User: Which surface of the target does this nanobody cover?

Model: It covers the strands and loop near the C-terminus of a putative auto-transporter adhesin head GIN domain-containing protein from Cytophagales. Every structure here is modelled, and every verdict on binding is a prediction rather than a measurement.

User: Here are the sequences, numbered sequentially rather than by an antibody scheme.

Target: MKTSVSGSGKVMAADLVTEKCEVRISGSGDVEVNVQEELTSKISGSGDIRYKGEPKRVNNHSSGSGSVRKM

Starting binder: EVQLVESGGGLVQPGGSLRLSCAASGRTSSIYQMGWFRQAPGQEREFVALIQIDTGYADYSDSAKGRFTISRDNAKNTVYLQMNSLKPEDTGVYFCAAIIRGYGRYSYWGQGTQVTVSS

Backbone model:
């Protein structure tokens, strides 16, 4: 699954079980996902990603103040 | 606290190779993930590569795949970036960074090491 948010939008997809997710946030948006194997995050700005599941790999490509945290 | 110190930067010709090192000290057992970022003048820091400390699993940016290899030596608390087939666009300051267990962002950063690729 790939999803993108720009500005302050929200994606609330924690009820959709996926194996692999790529999440891109530009700005301060919020994303919730459910991921079983691998999550890749690319946050420009201060947005946040929260995830359900027990992914084996959480690939954080973001250098700023945005965060990727387990729910 | 964690301290990160990069080394191994320098001037190389296009097509050359460099190996960067990032030595970690302090509460190193708390480190979950380490990464390399680079910054060219006038640009934001760009992701290059990461490694999960416990598993050794590595991930790369598109520009690094096939040319760069990140690795670890947990006994020395050191992460390496082997850079092959270097191009002028790889020029920049390379920073090492660490994510602490339970946190969701890179919280510790090194001072950076300069890599210059030019004829």
């Amino acid at each position: 699954m790939k999803t993108s948010v720009s500005g302050s939008g929200k994606v609330m997809a924690a009820d959709l079980v996926t194996e692999k997710c790529e999440v891109r946030i530009s700005g301060s948006g919020d994303v919730e996902v459910n991921v079983q194997e691998e999550l890749t995050s690319k946050i420009s700005g201060s947005g946040d990603i929260r995830y359900k599941g027990e992914p084996k790999r959480v690939n954080n490509h973001s250098s700023g103040s945005g965060s990727v945290r387990k729910m | 606290e964690v301290q990160l110190v990069e080394s191994g930067g320098g001037l190389v010709q296009p097509g050359g190779s460099l190996r960067l090192s990032c030595a970690a000290s302090g509460r190193t057992s708390s480190i979950y993930q380490m990464g390399w970022f680079r910054q060219a003048p006038g640009q934001e820091r760009e992701f290059v590569a990461l490694i999960q400390i416990d598993t050794g699993y590595a991930d790369y940016s598109d520009s690094a795949k096939g040319r760069f290899t990140i690795s670890r030596d947990n006994a020395k608390n050191t992460v390496y970036l082997q850079m092959n087939s270097l191009k002028p666009e790889d020029t920049g300051v390379y920073f090492c960074a660490a994510i602490i267990r339970g946190y969701g962002r890179y919280s510790y950063w090194g001072q950076g090491t300069q890599v210059t690729v030019s004829s």

Were the binder to carry Y103→Q in CDR3, where the tyrosine has no steady target contact, how would it fare?

Model: Likely on par with the start, which stays. The glutamine only grazes target R69, apparently adding little.

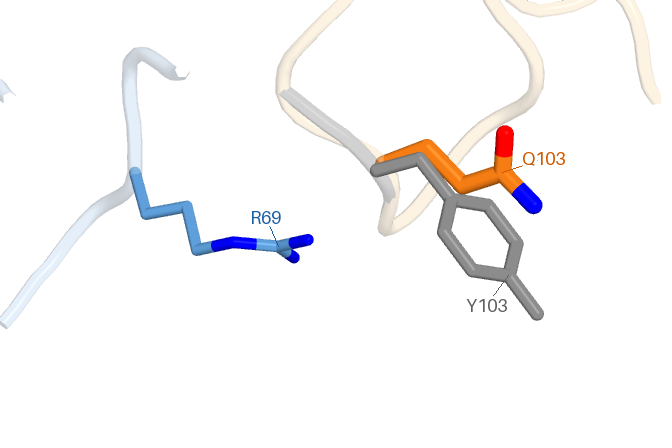
Y103→Q near target R69, with the old side chain gray, the new one orange and target residues blue. These views use one predicted model apiece and draw its polar contacts as dashes; the text follows the consensus of the predictions, so the two can differ.

User: In CDR3, G104 hydrogen-bonds through its backbone to target N60 and V68, while Y106 rests on N60 and bonds to its backbone. Where does G104→R with Y106→R land?

Model: Far below the start, with no reliable pose predicted. Arginine may crowd the glycine's close approach, and the aromatic ring is gone too; either could matter.

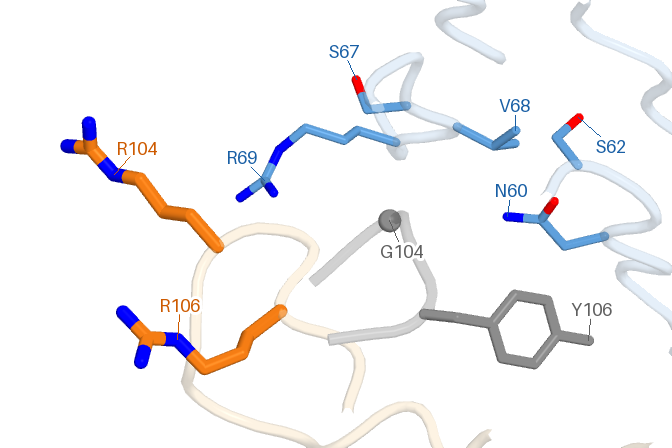
G104→R and Y106→R overlaid on the earlier pose, near target N60 and V68.

User: Binder L50, in CDR2, lies against target N59 and N60. Would L50→I hurt, together with Y106→P at that other N60 contact?

Model: Yes, it's predicted to hurt badly, leaving no convincing pose. Proline removes the ring and constrains the backbone, though isoleucine's different branching may contribute.

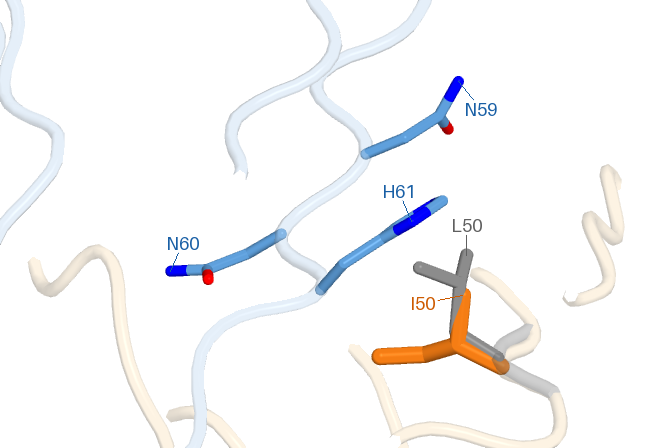
L50→I overlaid on the earlier pose, near target N59, N60 and H61.

User: How would G102→M with R105→Y fare in CDR3? The glycine has no steady contact, and the arginine leans on target S65.

Model: Likely far worse, without a dependable pose. The loop may need glycine's flexibility, or tyrosine may fit poorly beside S65.

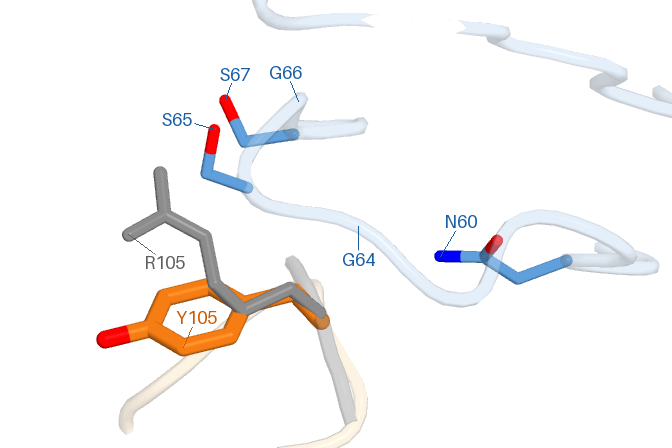
R105→Y overlaid on the earlier pose, near target G64, S65 and G66.

User: Where does G104→D alone land, given that glycine's backbone bonds to target N60 and V68?

Model: Far below the start in the predictions, with no trustworthy pose. This isolates the glycine: a side chain probably obstructs the backbone pairing, which would fit the arginine variant too.

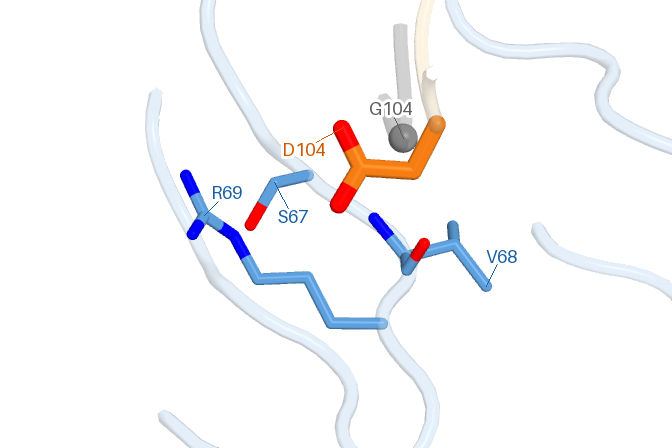
G104→D near target S67, V68 and R69.

User: Binder Q33, in CDR1, hydrogen-bonds to the backbone of target V58 and N60. Would Q33→R hurt, paired with Y103→R at the tyrosine lacking steady contact?

Model: Yes, a large loss is predicted, and the pose is unresolved. Glutamine's amide can both donate and accept hydrogen bonds, whereas arginine's side chain only donates. Positive charge near target R69 may also be unwelcome.

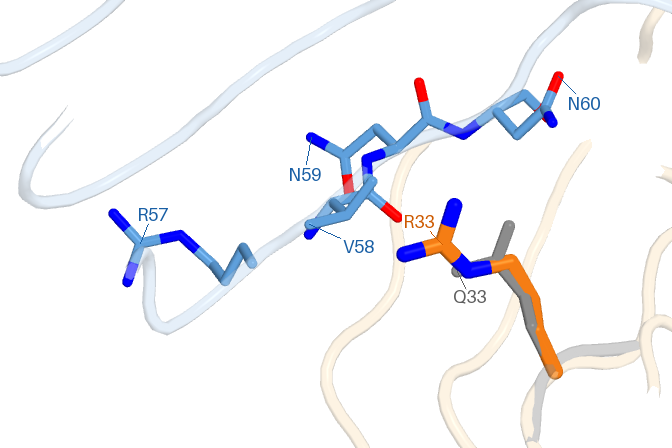
Q33→R overlaid on the earlier pose, near target V58 and N60.

User: In CDR2, Y57 bonds to target E38 and rests on R57, while D59 touches N59 and bonds to H61. How would Y57→E with D59→R fare?

Model: Likely far worse, with no credible pose. Reversing the aspartate's charge could disrupt its H61 bond, but the glutamate's share is unknown.

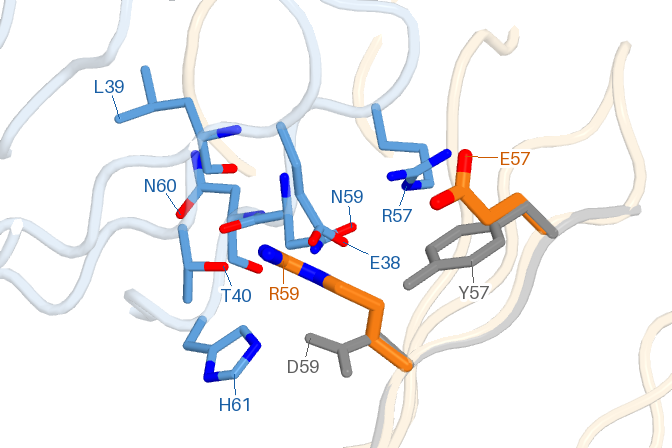
Y57→E and D59→R overlaid on the earlier pose, near target E38, R57, N59 and H61.

User: Where does Q33→R land alongside Q52→D? Q33 makes those backbone bonds, while Q52, in CDR2, only brushes target K56, R57 and V58.

Model: Far below the start, with no reliable pose computed. Both variants with Q33→R drop sharply, casting suspicion on it, although neither isolates it.

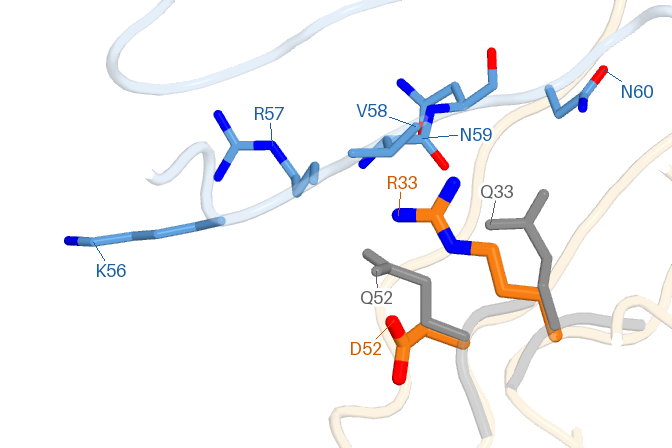
Q33→R and Q52→D overlaid on the earlier pose, near target K56 through N60.

User: Would Y103→D hurt, replacing that tyrosine with no steady contact?

Model: No, it should help, and this becomes the best design so far. The aspartate only skims target V68 and R69. Since neutral glutamine changes little, attraction to the positive R69 is a plausible reason, though no salt bridge appears.

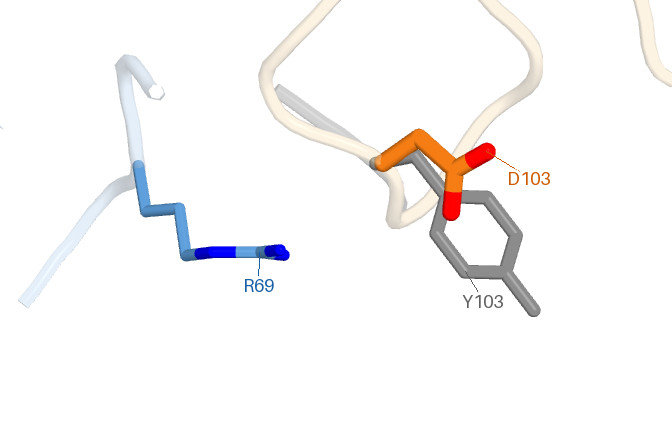
Y103→D near target R69.

User: Keeping D103, how would D59→L with Y106→I fare? The old residues contact target N59 and H61, and N60, respectively.

Model: Likely far worse than the best design so far, with no settled pose. Neither new side chain can hydrogen-bond, so two polar links are probably lost together.

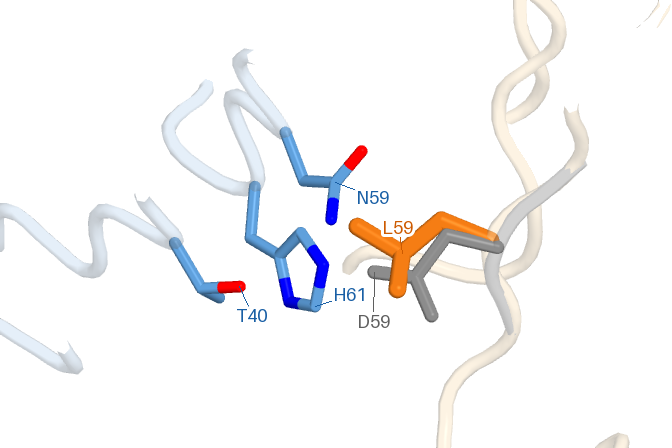
D59→L overlaid on the earlier pose, near target T40, N59 and H61.

User: Where does S29→F with Q52→H land? S29, in CDR1, has no steady contact, and Q52 now rests on target R57.

Model: Above the best design so far in the predictions, so both replacements carry forward. H52 lies against target R57 and V58 and hydrogen-bonds to N59, while binder D59 stops resting on N59. F29 has no steady contact, so histidine's polar ring seems the likelier contributor, though it isn't tested alone.

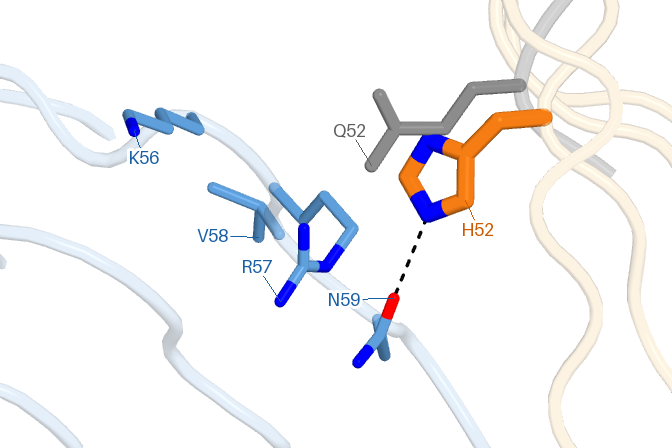
Q52→H near target K56, R57, V58 and N59.

User: Would Q33→I with D59→Y hurt? The glutamine bonds to the target's V58 and N60 backbone, and the aspartate to H61.

Model: Yes, it's predicted to hurt greatly, and no firm pose emerges. Isoleucine cannot reproduce the amide's bonds, and tyrosine may be too bulky beside H61.

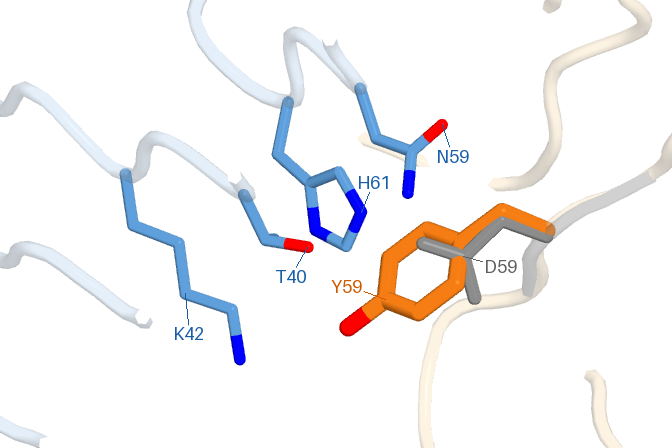
D59→Y overlaid on the earlier pose, near target T40, K42, N59 and H61.

User: In this design, CDR1's Y32 bonds to the backbone of target V58, and L50 still lies on N59 and N60. How would Y32→R with L50→P fare?

Model: Likely far worse, without a convincing pose. Proline could distort the strand carrying position 50, and arginine may be repelled by target R57.

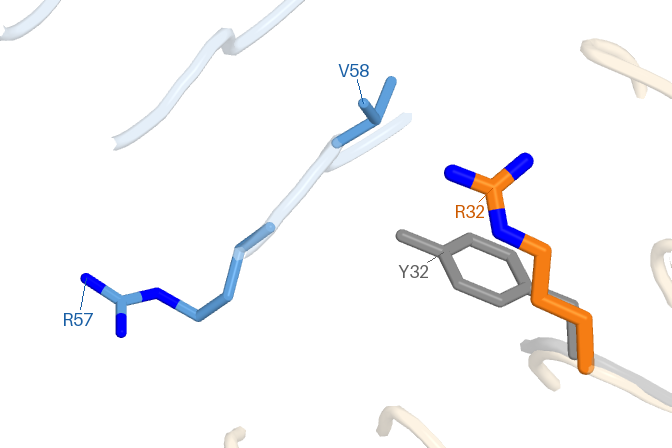
Y32→R overlaid on the earlier pose, near target R57 and V58.

User: Where does Y32→M with Y57→D land? Y32 bonds to target V58, while Y57 bonds to E38 and rests on R57.

Model: It's predicted above the best design so far, and both replacements are kept. M32 has no steady contact, so the tyrosine's bond appears dispensable. Binder D57 gives up E38 but lies against target R57 and forms a salt bridge with it, and binder D59 regains its N59 contact. Charge pairing plausibly helps, though the replacements aren't separated. The earlier drop with Y57→E may therefore reflect its partner, D59→R, or glutamate's extra length.

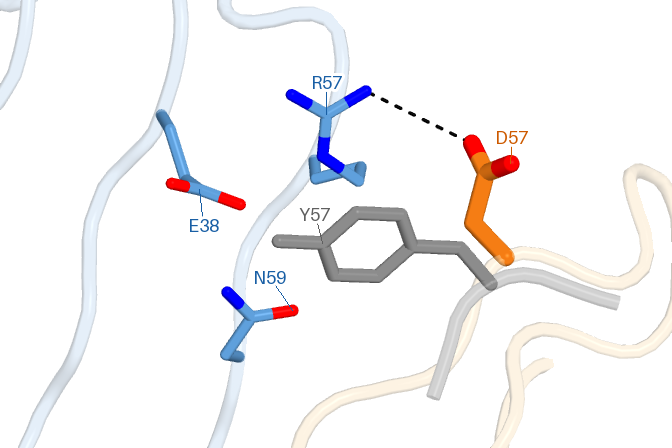
Y57→D near target E38, R57 and N59.

User: Would D59→Q alone hurt, with the aspartate touching target N59 and bonding to H61?

Model: Yes, the predicted loss is large, with no dependable pose. Even a polar substitute fares poorly, suggesting that aspartate's short reach, its charge or both matter. That fits the arginine, leucine and tyrosine variants too.

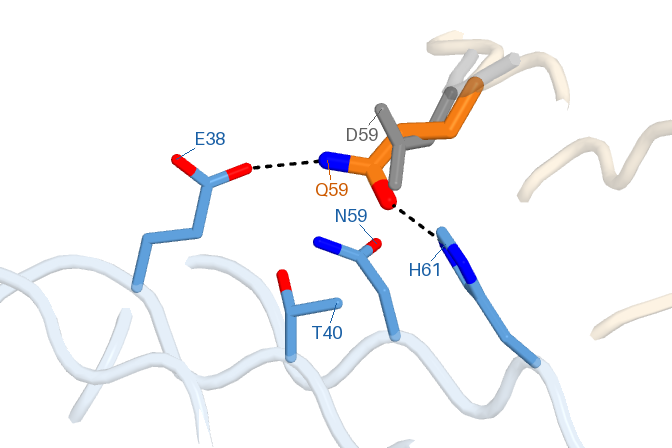
D59→Q near target E38, T40, N59 and H61.

User: How would D54→N with I99→L fare? D54, in CDR2, has no steady contact, and I99, in CDR3, sits against target N60.

Model: Likely on par, so the best design so far stays. N54 has no steady contact either, and leucine still covers N60, presumably because it is similar in size. Binder H52 loses its V58 contact at no evident cost.

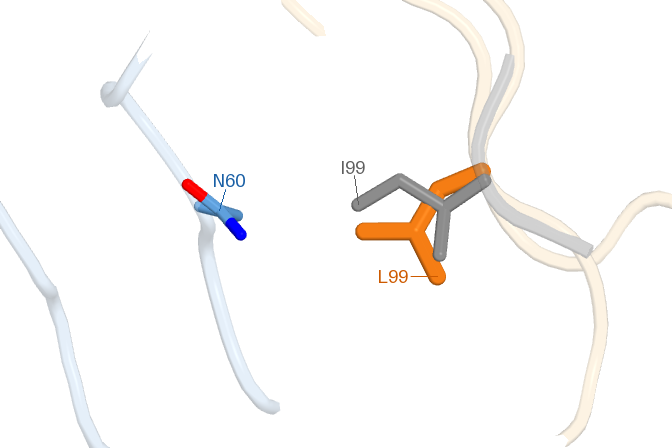
I99→L near target N60.

User: Where does I99→L land with I100→V? The first isoleucine touches target N60, while its neighbour has no steady contact.

Model: On par in the predictions, so neither is adopted. L99 keeps the N60 contact, V100 makes no steady one, and H52 again leaves V58. These conservative swaps seem tolerated.

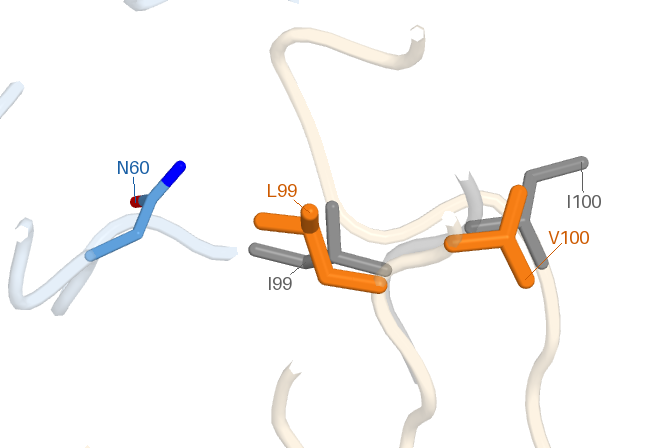
I99→L and I100→V near target N60.

User: Which design is best overall?

Model: The one carrying S29→F, Y32→M, Q52→H, Y57→D and Y103→D. It is predicted to bind far better than the start, with moderate confidence in the modelled interface.

Final binder: EVQLVESGGGLVQPGGSLRLSCAASGRTFSIMQMGWFRQAPGQEREFVALIHIDTGDADYSDSAKGRFTISRDNAKNTVYLQMNSLKPEDTGVYFCAAIIRGDGRYSYWGQGTQVTVSS

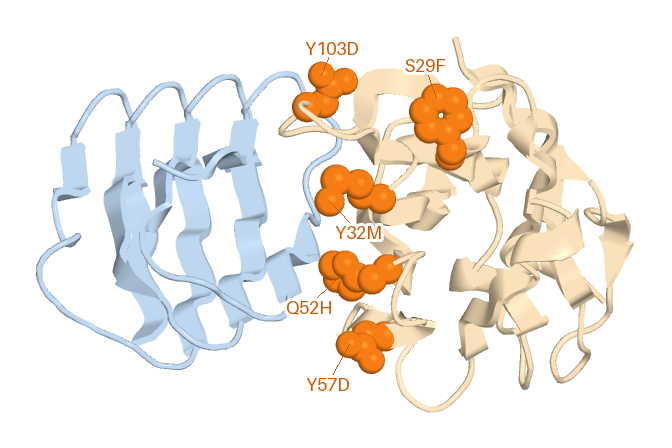
The final complex, with the target pale blue, the binder pale orange and changed side chains as orange spheres.

User: What does this target want from a binder?

Model: The predictions favor close hydrogen bonding along the target's strands. On the binder, that means glycine at 104 for backbone bonds to N60 and V68, and aspartate at 59 for H61; these have the clearest support. Q33's amide and Y106's ring, both bonding to target backbone, look worth keeping, as does L50 against N59 and N60, though all three change only in pairs. Position 99 accepts isoleucine or leucine.

In the final model, binder G102 also bonds through its backbone to R69, and R105 leans on S65. The untested framework residues F37, F47 and W109 cover the target's H61 to S63 stretch.

Around this core, the predictions favor aspartates at binder 57 and 103, facing target R57 and R69, and histidine at 52 reaching N59. They argue against a side chain at 104 or a longer one at 59 and, less certainly, against prolines at contact positions or new arginines near the target's own.